# Nanobody design against a Rosistilla stress responsive A/B barrel domain protein

The target is a stress responsive A/B barrel domain protein from Rosistilla, possibly one domain of a longer chain. The site combines hydrophobic and acidic residues on its helices and neighbouring strands.

Target sequence: MTQLPIEHTVTFQLSHPADSAAESDFLAAAAELASIPNVHNFQIRRQTSPKNSHRFGISMWFETAEHFAAYCDHPAHVEFVQERWLKEVADFQESDFEPLD

Starting nanobody: EVQLVESGGGLVQPGGSLRLSCAASGFTINVVSIIGWVRRAPGKGEELVARLNGYDGETSYADSVKGRFTISADISKNTAYLQMNSLRVEDTAVYYCAKGSVFGPRGDLGFLYWGQGTLVTVSS

Folding the sequences together gives this model.
């Protein structure tokens, strides 16, 4: 496992109509991911770039790759992916960053 | 602690079949898991022979094994498998089970955790 911090980001497009109740419900459910251990600076934000059709972005960071891996395998994350993300996200793009040195 | 334990290797004749198993512990094989089988033959580097993406169920195979090998998982047993049919002498290698994540950090060949390996020898 690496010892470098990692910023984990995902932009995504939902299958729900813009500004629908279903969209708001999804975003509220996604916000619960912030409670998973070792998640820092969790944010859900609206996309403003005209060059990216994904309307939302989630970002967070982890002190280590091990913490990020544990987040990915955490039961709450797995349940959210299985019960919500897979069913309601039409497209997404993950971008993860570490320090250059 | 994430662990992967391979089994099912051994000596087999050309044209034969083997099924390798990979028992996972410390995590559950699920929609965020990526499972791979990687082999290392003497004098060769690592070759990713099969990959299963738990998110969309997509599988992929090295050209050298397409049509002969099948990767699968049994969630109830938390075990992944590599079914190897129509085996050839050139399939002789140590086979490793490896685990990554759909959203997770990248490791060697895209995998963070590796098993100990199981030897498959194809010879008459």
């Amino acid at each position: 496992m690496t010892q470098l911090p990692i910023e984990h980001t995902v932009t995504f497009q939902l299958s729900h109509p813009a500004d629908s109740a279903a969209e708001s419900d999804f975003l509220a459910a996604a916000a619960e991911l912030a409670s998973i251990p070792n998640v820092h600076n969790f944010q859900i934000r609206r996309q403003t770039s005209p060059k990216n059709s994904h309307r939302f972005g989630i970002s967070m960071w982890f002190e280590t790759a091990e913490h990020f891996a544990a987040y990915c395998d955490h039961p709450a994350h797995v349940e959210f992916v299985q019960e919500r993300w897979l069913k309601e996200v039409a497209d997404f793009q993950e971008s993860d960053f570490e320090p250059l040195d | 602690e994430v662990q992967l334990v391979e089994s099912g290797g051994g000596l087999v004749q050309p044209g034969g079949s083997l099924r390798l198993s990979c028992a996972a512990s410390g995590f559950t094989i699920n929609v965020v898991s990526i499972i791979g089988w990687v082999r290392r033959a003497p004098g060769k580097g690592e070759e990713l022979v099969a990959r299963l993406n738990g998110y969309d169920g997509e599988t992929s195979y090295a050209d050298s094994v397409k049509g002969r090998f099948t990767i699968s998982a049994d969630i109830s047993k938390n075990t992944a498998y590599l079914q190897m049919n129509s085996l050839r002498v050139e399939d002789t290698a140590v086979y490793y089970c490896a685990k990554g994540s759909v959203f997770g950090p990248r490791g060697d060949l895209g995998f963070l955790y590796w098993g100990q390996g199981t030897l498959v020898t194809v010879s008459s």

Numbering runs sequentially along each chain, without an antibody scheme. All structures and binding effects are computed rather than measured, and may be mistaken.

Initially, the binder's CDR1 and CDR2 loops cover a patch around target Val81 and Leu86. In CDR3, Lys99 pairs with target Asp73, and Phe103 sits among the target's aromatic residues. Each step is compared with the baseline, the best design so far.

## 1. p.Asn30Trp and p.Gly104Phe

Together, p.Asn30Trp and p.Gly104Phe are predicted to weaken binding greatly. In the baseline, binder Asn30 rests on target Val78, while binder Gly104 grazes target Phe68, Cys72, Glu94 and Asp96. The variant cannot be placed reliably, so crowding by either new ring is only a possible explanation.

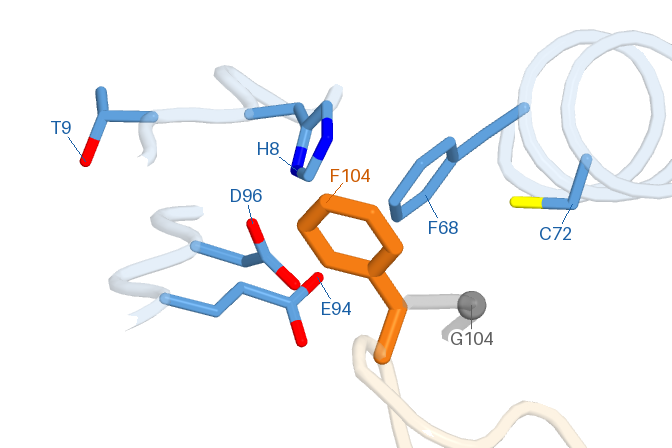
Close-up of p.Gly104Phe overlaid on the baseline pose, with the old residue gray, the new orange, and target residues including Phe68, Cys72, Glu94 and Asp96 blue. Each close-up shows one of several predicted models, with close polar atoms joined by dashes; the text goes by what most predictions agree on, which may be fewer bonds.

## 2. p.Tyr55Asp and p.Pro105Leu

With p.Tyr55Asp and p.Pro105Leu, predicted binding is about the same. Binder Tyr55 covers target Val81, Trp85, Leu86 and Phe92; aspartate retains only Leu86. Binder position 105 keeps target Ala65 but trades Phe68 and Ala69 for Ile6. A new backbone hydrogen bond from binder Gly104 to target Glu94 may offset the losses. Neither change is kept.

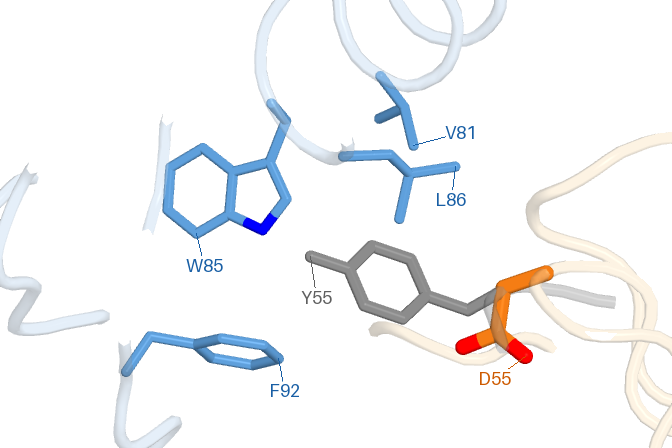
The p.Tyr55Asp change beside target Val81, Trp85, Leu86 and Phe92.

## 3. p.Pro105Phe and p.Arg106Asn

The modelled interaction holds level after p.Pro105Phe and p.Arg106Asn. The binder loses proline's packing against target Ala65, Phe68 and Ala69, and position 106 has no persistent partner before or after. The bond from binder Gly104 to target Glu94 reappears, perhaps compensating. The baseline stands.

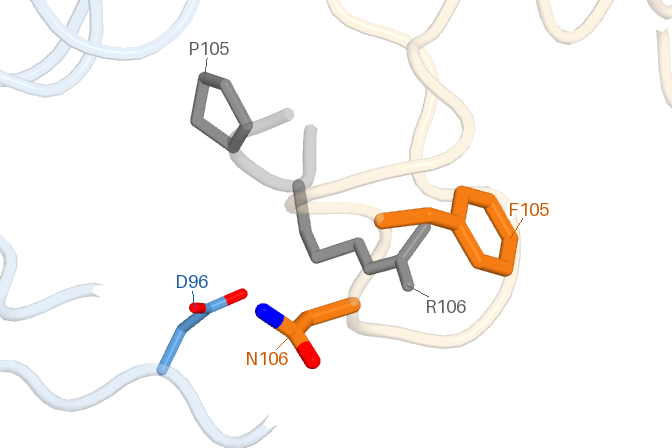
The p.Pro105Phe and p.Arg106Asn changes with target Asp96, the old binder overlaid on the new pose.

## 4. p.Asn30Ile and p.Phe103Lys

Combining p.Asn30Ile with p.Phe103Lys is predicted to diminish binding sharply. Binder Phe103 nestles among target His8, His77, Val81, Trp85, Phe92 and Glu94, where burying a charge could be costly. However, the variant has no dependable pose, and the change beside target Val78 may contribute. Both are dropped.

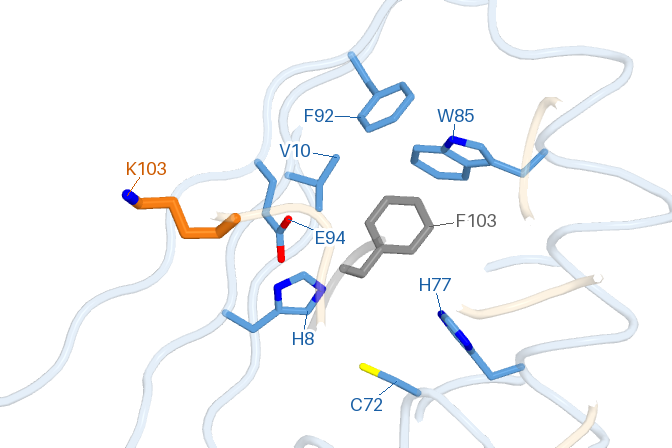
The p.Phe103Lys change overlaid on the baseline pose, among target His8, His77, Trp85 and Phe92.

## 5. p.Leu112Met

Alone, p.Leu112Met leaves predicted binding essentially unchanged. The flexible methionine in CDR3 preserves leucine's contact with target Met1 and also reaches Ala65, apparently adding too little to matter. Leucine stays.

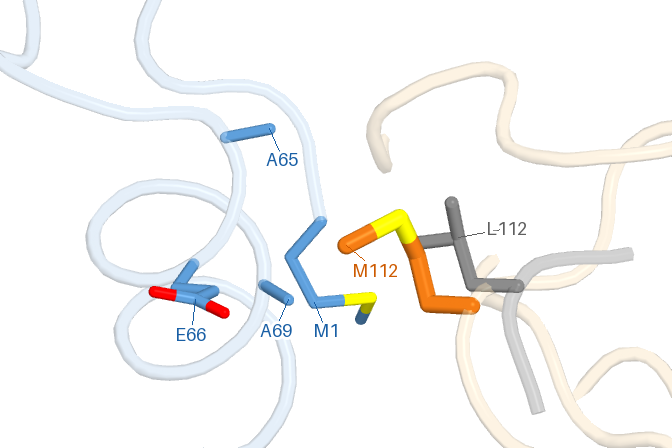
The p.Leu112Met change with target Met1, Ala65, Glu66 and Ala69.

## 6. p.Tyr55Phe

The change p.Tyr55Phe is predicted to make little difference. The binder's ring keeps its packing but, lacking a hydroxyl, loses the hydrogen bond to target Trp85. That bond may be dispensable, or balanced by a new salt bridge from binder Arg106 to target Glu94. The baseline keeps tyrosine.

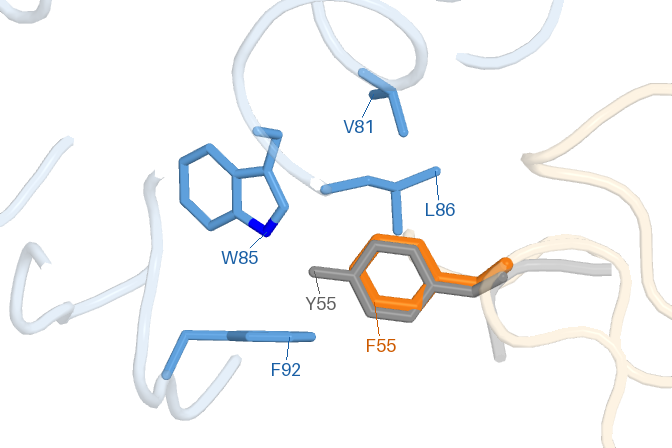
The p.Tyr55Phe change against target Val81, Trp85, Leu86 and Phe92.

## 7. p.Ser101Tyr

With p.Ser101Tyr, the modelled interaction gets much stronger. Serine in CDR3 touches only target Cys72, whereas tyrosine spans Ala69, Cys72 and Asp73 and hydrogen-bonds to Asp73. A broad ring with a polar tip appears to suit this partly acidic helical surface. Binder Gly104 also bonds to target Glu94, although binder Phe103 leaves target His8 and His77. This becomes the baseline.

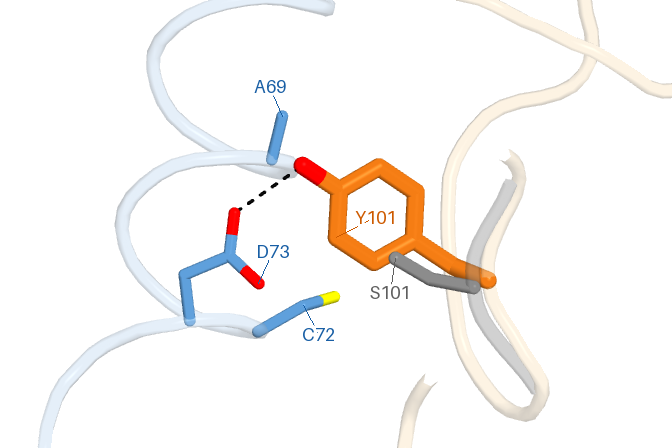
The p.Ser101Tyr change beside target Ala69, Cys72 and Asp73.

## 8. p.Val31Leu and p.Phe103Val

The pair p.Val31Leu and p.Phe103Val is predicted to weaken binding. Binder Leu31 loses target Leu86, and the smaller binder Val103 no longer reaches target Val81 or Trp85. Binder Tyr55 also gives up its bond to target Trp85 and its contact with Phe92. Thinner hydrophobic packing is a plausible cause, and both changes are discarded.

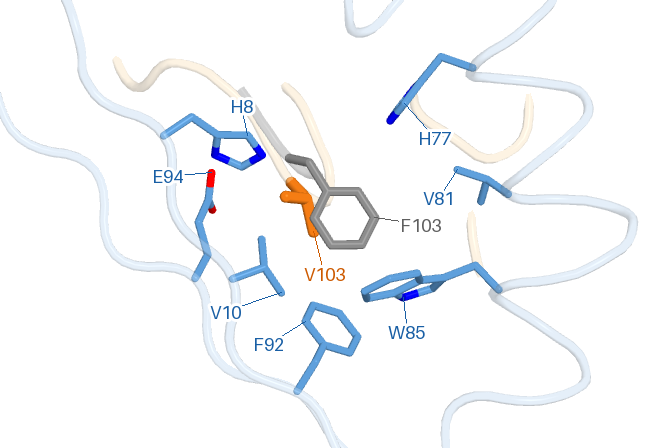
The p.Phe103Val change among target Val81, Trp85, Phe92 and Glu94.

## 9. p.Asp56Asn and p.Tyr101Ser

After p.Asp56Asn and p.Tyr101Ser, the modelled interaction gets much weaker. Binder position 56 makes no lasting contact in either form. Binder Ser101 retreats to target Cys72, and the backbone bond to target Glu94 disappears. This mirrors step 7, pointing to the missing tyrosine, which the baseline retains.

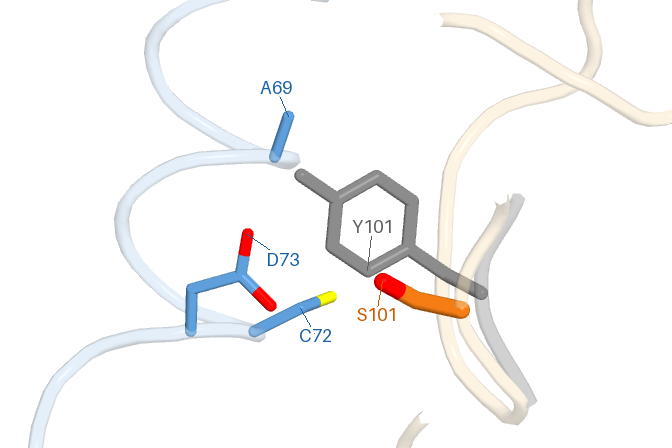
The p.Tyr101Ser change with target Ala69, Cys72 and Asp73.

## 10. p.Pro105Ser and p.Leu112Met

Together, p.Pro105Ser and p.Leu112Met are predicted to boost binding. Binder Ser105 abandons proline's helical contacts, while binder Met112 settles against target Ala65, Glu66 and Ala69; leucine only brushed target Met1 and Ala69. Methionine may use space that proline vacates, but it was neutral on the earlier baseline, so neither change earns sole credit. Both carry forward.

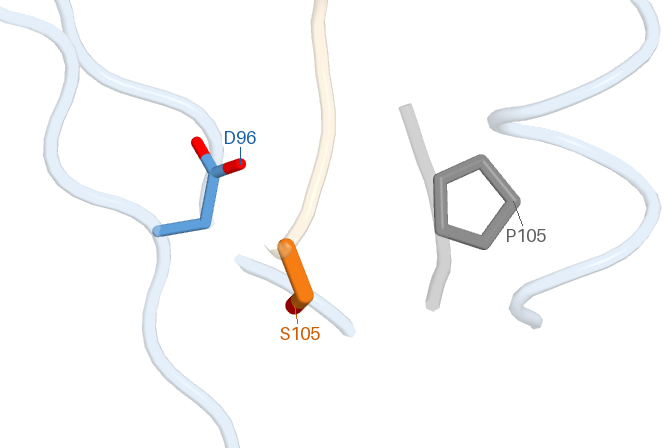
The p.Pro105Ser change with target Asp96, the old binder overlaid on the new pose.

## 11. p.Asn30His and p.Tyr101Ser

Introducing p.Asn30His and p.Tyr101Ser is predicted to diminish binding greatly. The replaced binder residues touch target Val78 and the Asp73 patch, respectively. No reliable pose emerges, but steps 7 and 9 make tyrosine's removal the likelier cause. The baseline is unchanged.

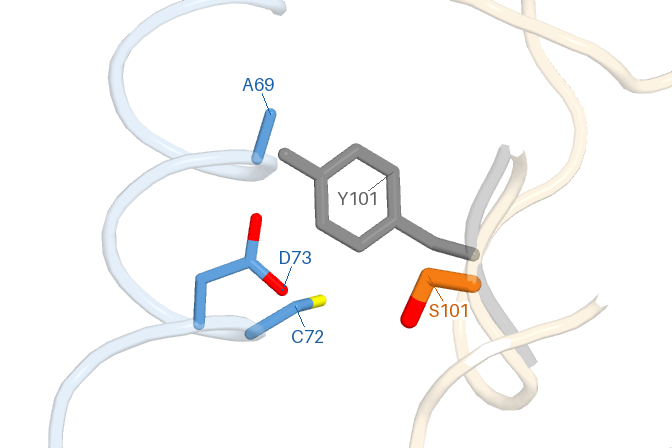
Target Ala69, Cys72 and Asp73 around the p.Tyr101Ser change.

## 12. p.Lys99Arg and p.Val102Ile

The modelled interaction gets weaker with p.Lys99Arg and p.Val102Ile. Arginine preserves the salt bridge to target Asp73, and isoleucine only skims the target. Binder Asn30, Val31 and Phe103 lose target Val78, Leu86 and Val81, respectively, though other contacts form. The larger side chains may shift the loops; neither is kept.

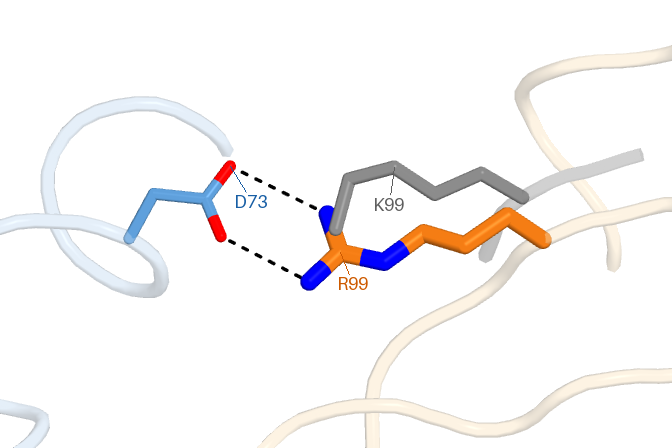
The p.Lys99Arg change beside target Asp73.

## 13. p.Phe103Leu and p.Ser105Asp

Pairing p.Phe103Leu with p.Ser105Asp is predicted to weaken binding severely. Binder Leu103 retains target Phe92 but loses His77, Val81 and Glu94. Binder Asp105 brings negative charge close to target Glu94. Reduced packing and repulsion could both contribute, and the baseline stands.

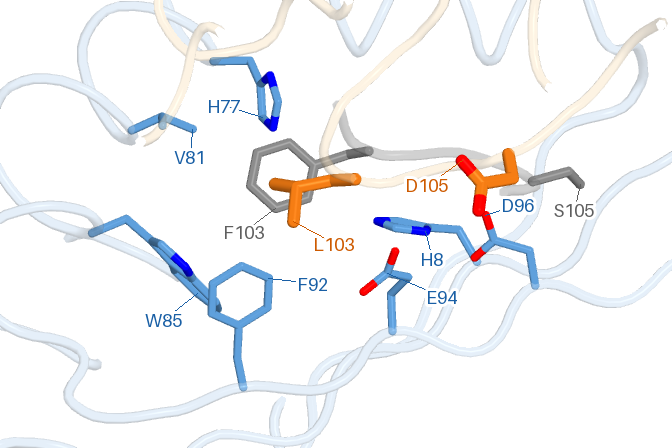
The p.Phe103Leu and p.Ser105Asp changes with target His77, Val81, Phe92, Glu94 and Asp96.

## 14. p.Val32Ile and p.Tyr55Leu

With p.Val32Ile and p.Tyr55Leu, the modelled interaction gets far weaker. Binder Ile32 trades target Val78 for Cys72, while binder Leu55 loses target Val81 and Trp85. Binder Phe103 also leaves target Val81. Losing the ring may matter, yet aspartate was tolerated there in step 2, so isoleucine or the altered baseline may share responsibility. Both changes are dropped.

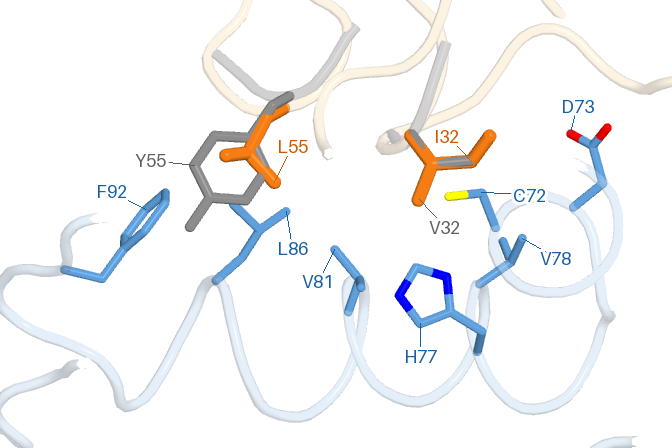
The p.Val32Ile and p.Tyr55Leu changes with target Cys72, Val78, Val81, Leu86 and Phe92.

## 15. p.Gly54Leu and p.Tyr55Trp

The combination of p.Gly54Leu and p.Tyr55Trp is predicted to strengthen binding. Tryptophan covers target Val81, Trp85, Leu86 and Phe92 as tyrosine did, perhaps more fully. Leucine, like glycine, has no stable target contact but could reshape CDR2. Amid other gains and losses, binder Asn30 forms a hydrogen bond to target Asp73. The contributions cannot be separated, and both changes enter the baseline.

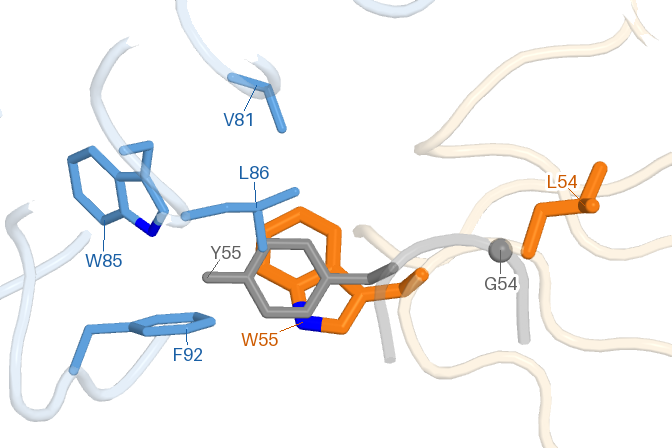
The p.Tyr55Trp and p.Gly54Leu changes with target Val81, Trp85, Leu86 and Phe92.

## 16. p.Lys99Ser

On its own, p.Lys99Ser is predicted to diminish binding greatly. Short, neutral serine cannot form lysine's salt bridge with target Asp73, and binder Val32 loses target Cys72. This suggests that the charge pair anchors the interface. Lysine stays.

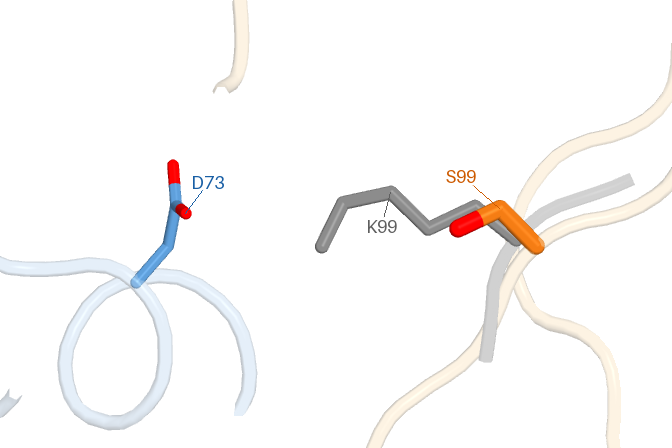
The p.Lys99Ser change beside target Asp73.

## The final design and what the target wants

The best design comes from step 15 and carries p.Gly54Leu, p.Tyr55Trp, p.Ser101Tyr, p.Pro105Ser and p.Leu112Met. It is predicted to bind far more strongly than the starting nanobody, with a confidently modelled interface.

Final nanobody: EVQLVESGGGLVQPGGSLRLSCAASGFTINVVSIIGWVRRAPGKGEELVARLNLWDGETSYADSVKGRFTISADISKNTAYLQMNSLRVEDTAVYYCAKGYVFGSRGDLGFMYWGQGTLVTVSS

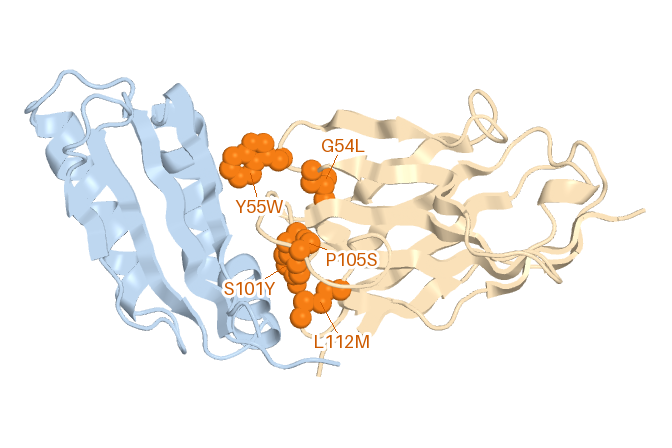
The whole final complex, with the target pale blue, the binder pale orange and side chains that differ from the start as orange spheres.

The predictions most clearly favor a binder that engages target Asp73 with a positive charge at position 99 and a hydrogen-bonding aromatic at 101, here lysine and tyrosine. They also favor phenylalanine at binder position 103, near target His8 and His77, although every replacement there came with another change.

More tentatively, they favor binder Trp55, alongside Leu54, over the target's hydrophobic Val81 to Phe92 patch, and binder Met112, alongside Ser105, against the target's Ala65 helix. In the final model, binder Gly104 offers its backbone to target Glu94 and Asp96, and binder Arg106 pairs with target Glu98.

The predictions argue against serine at binder positions 99 or 101 and, less certainly, against smaller or charged side chains at 103, bulk at 104 and negative charge at 105.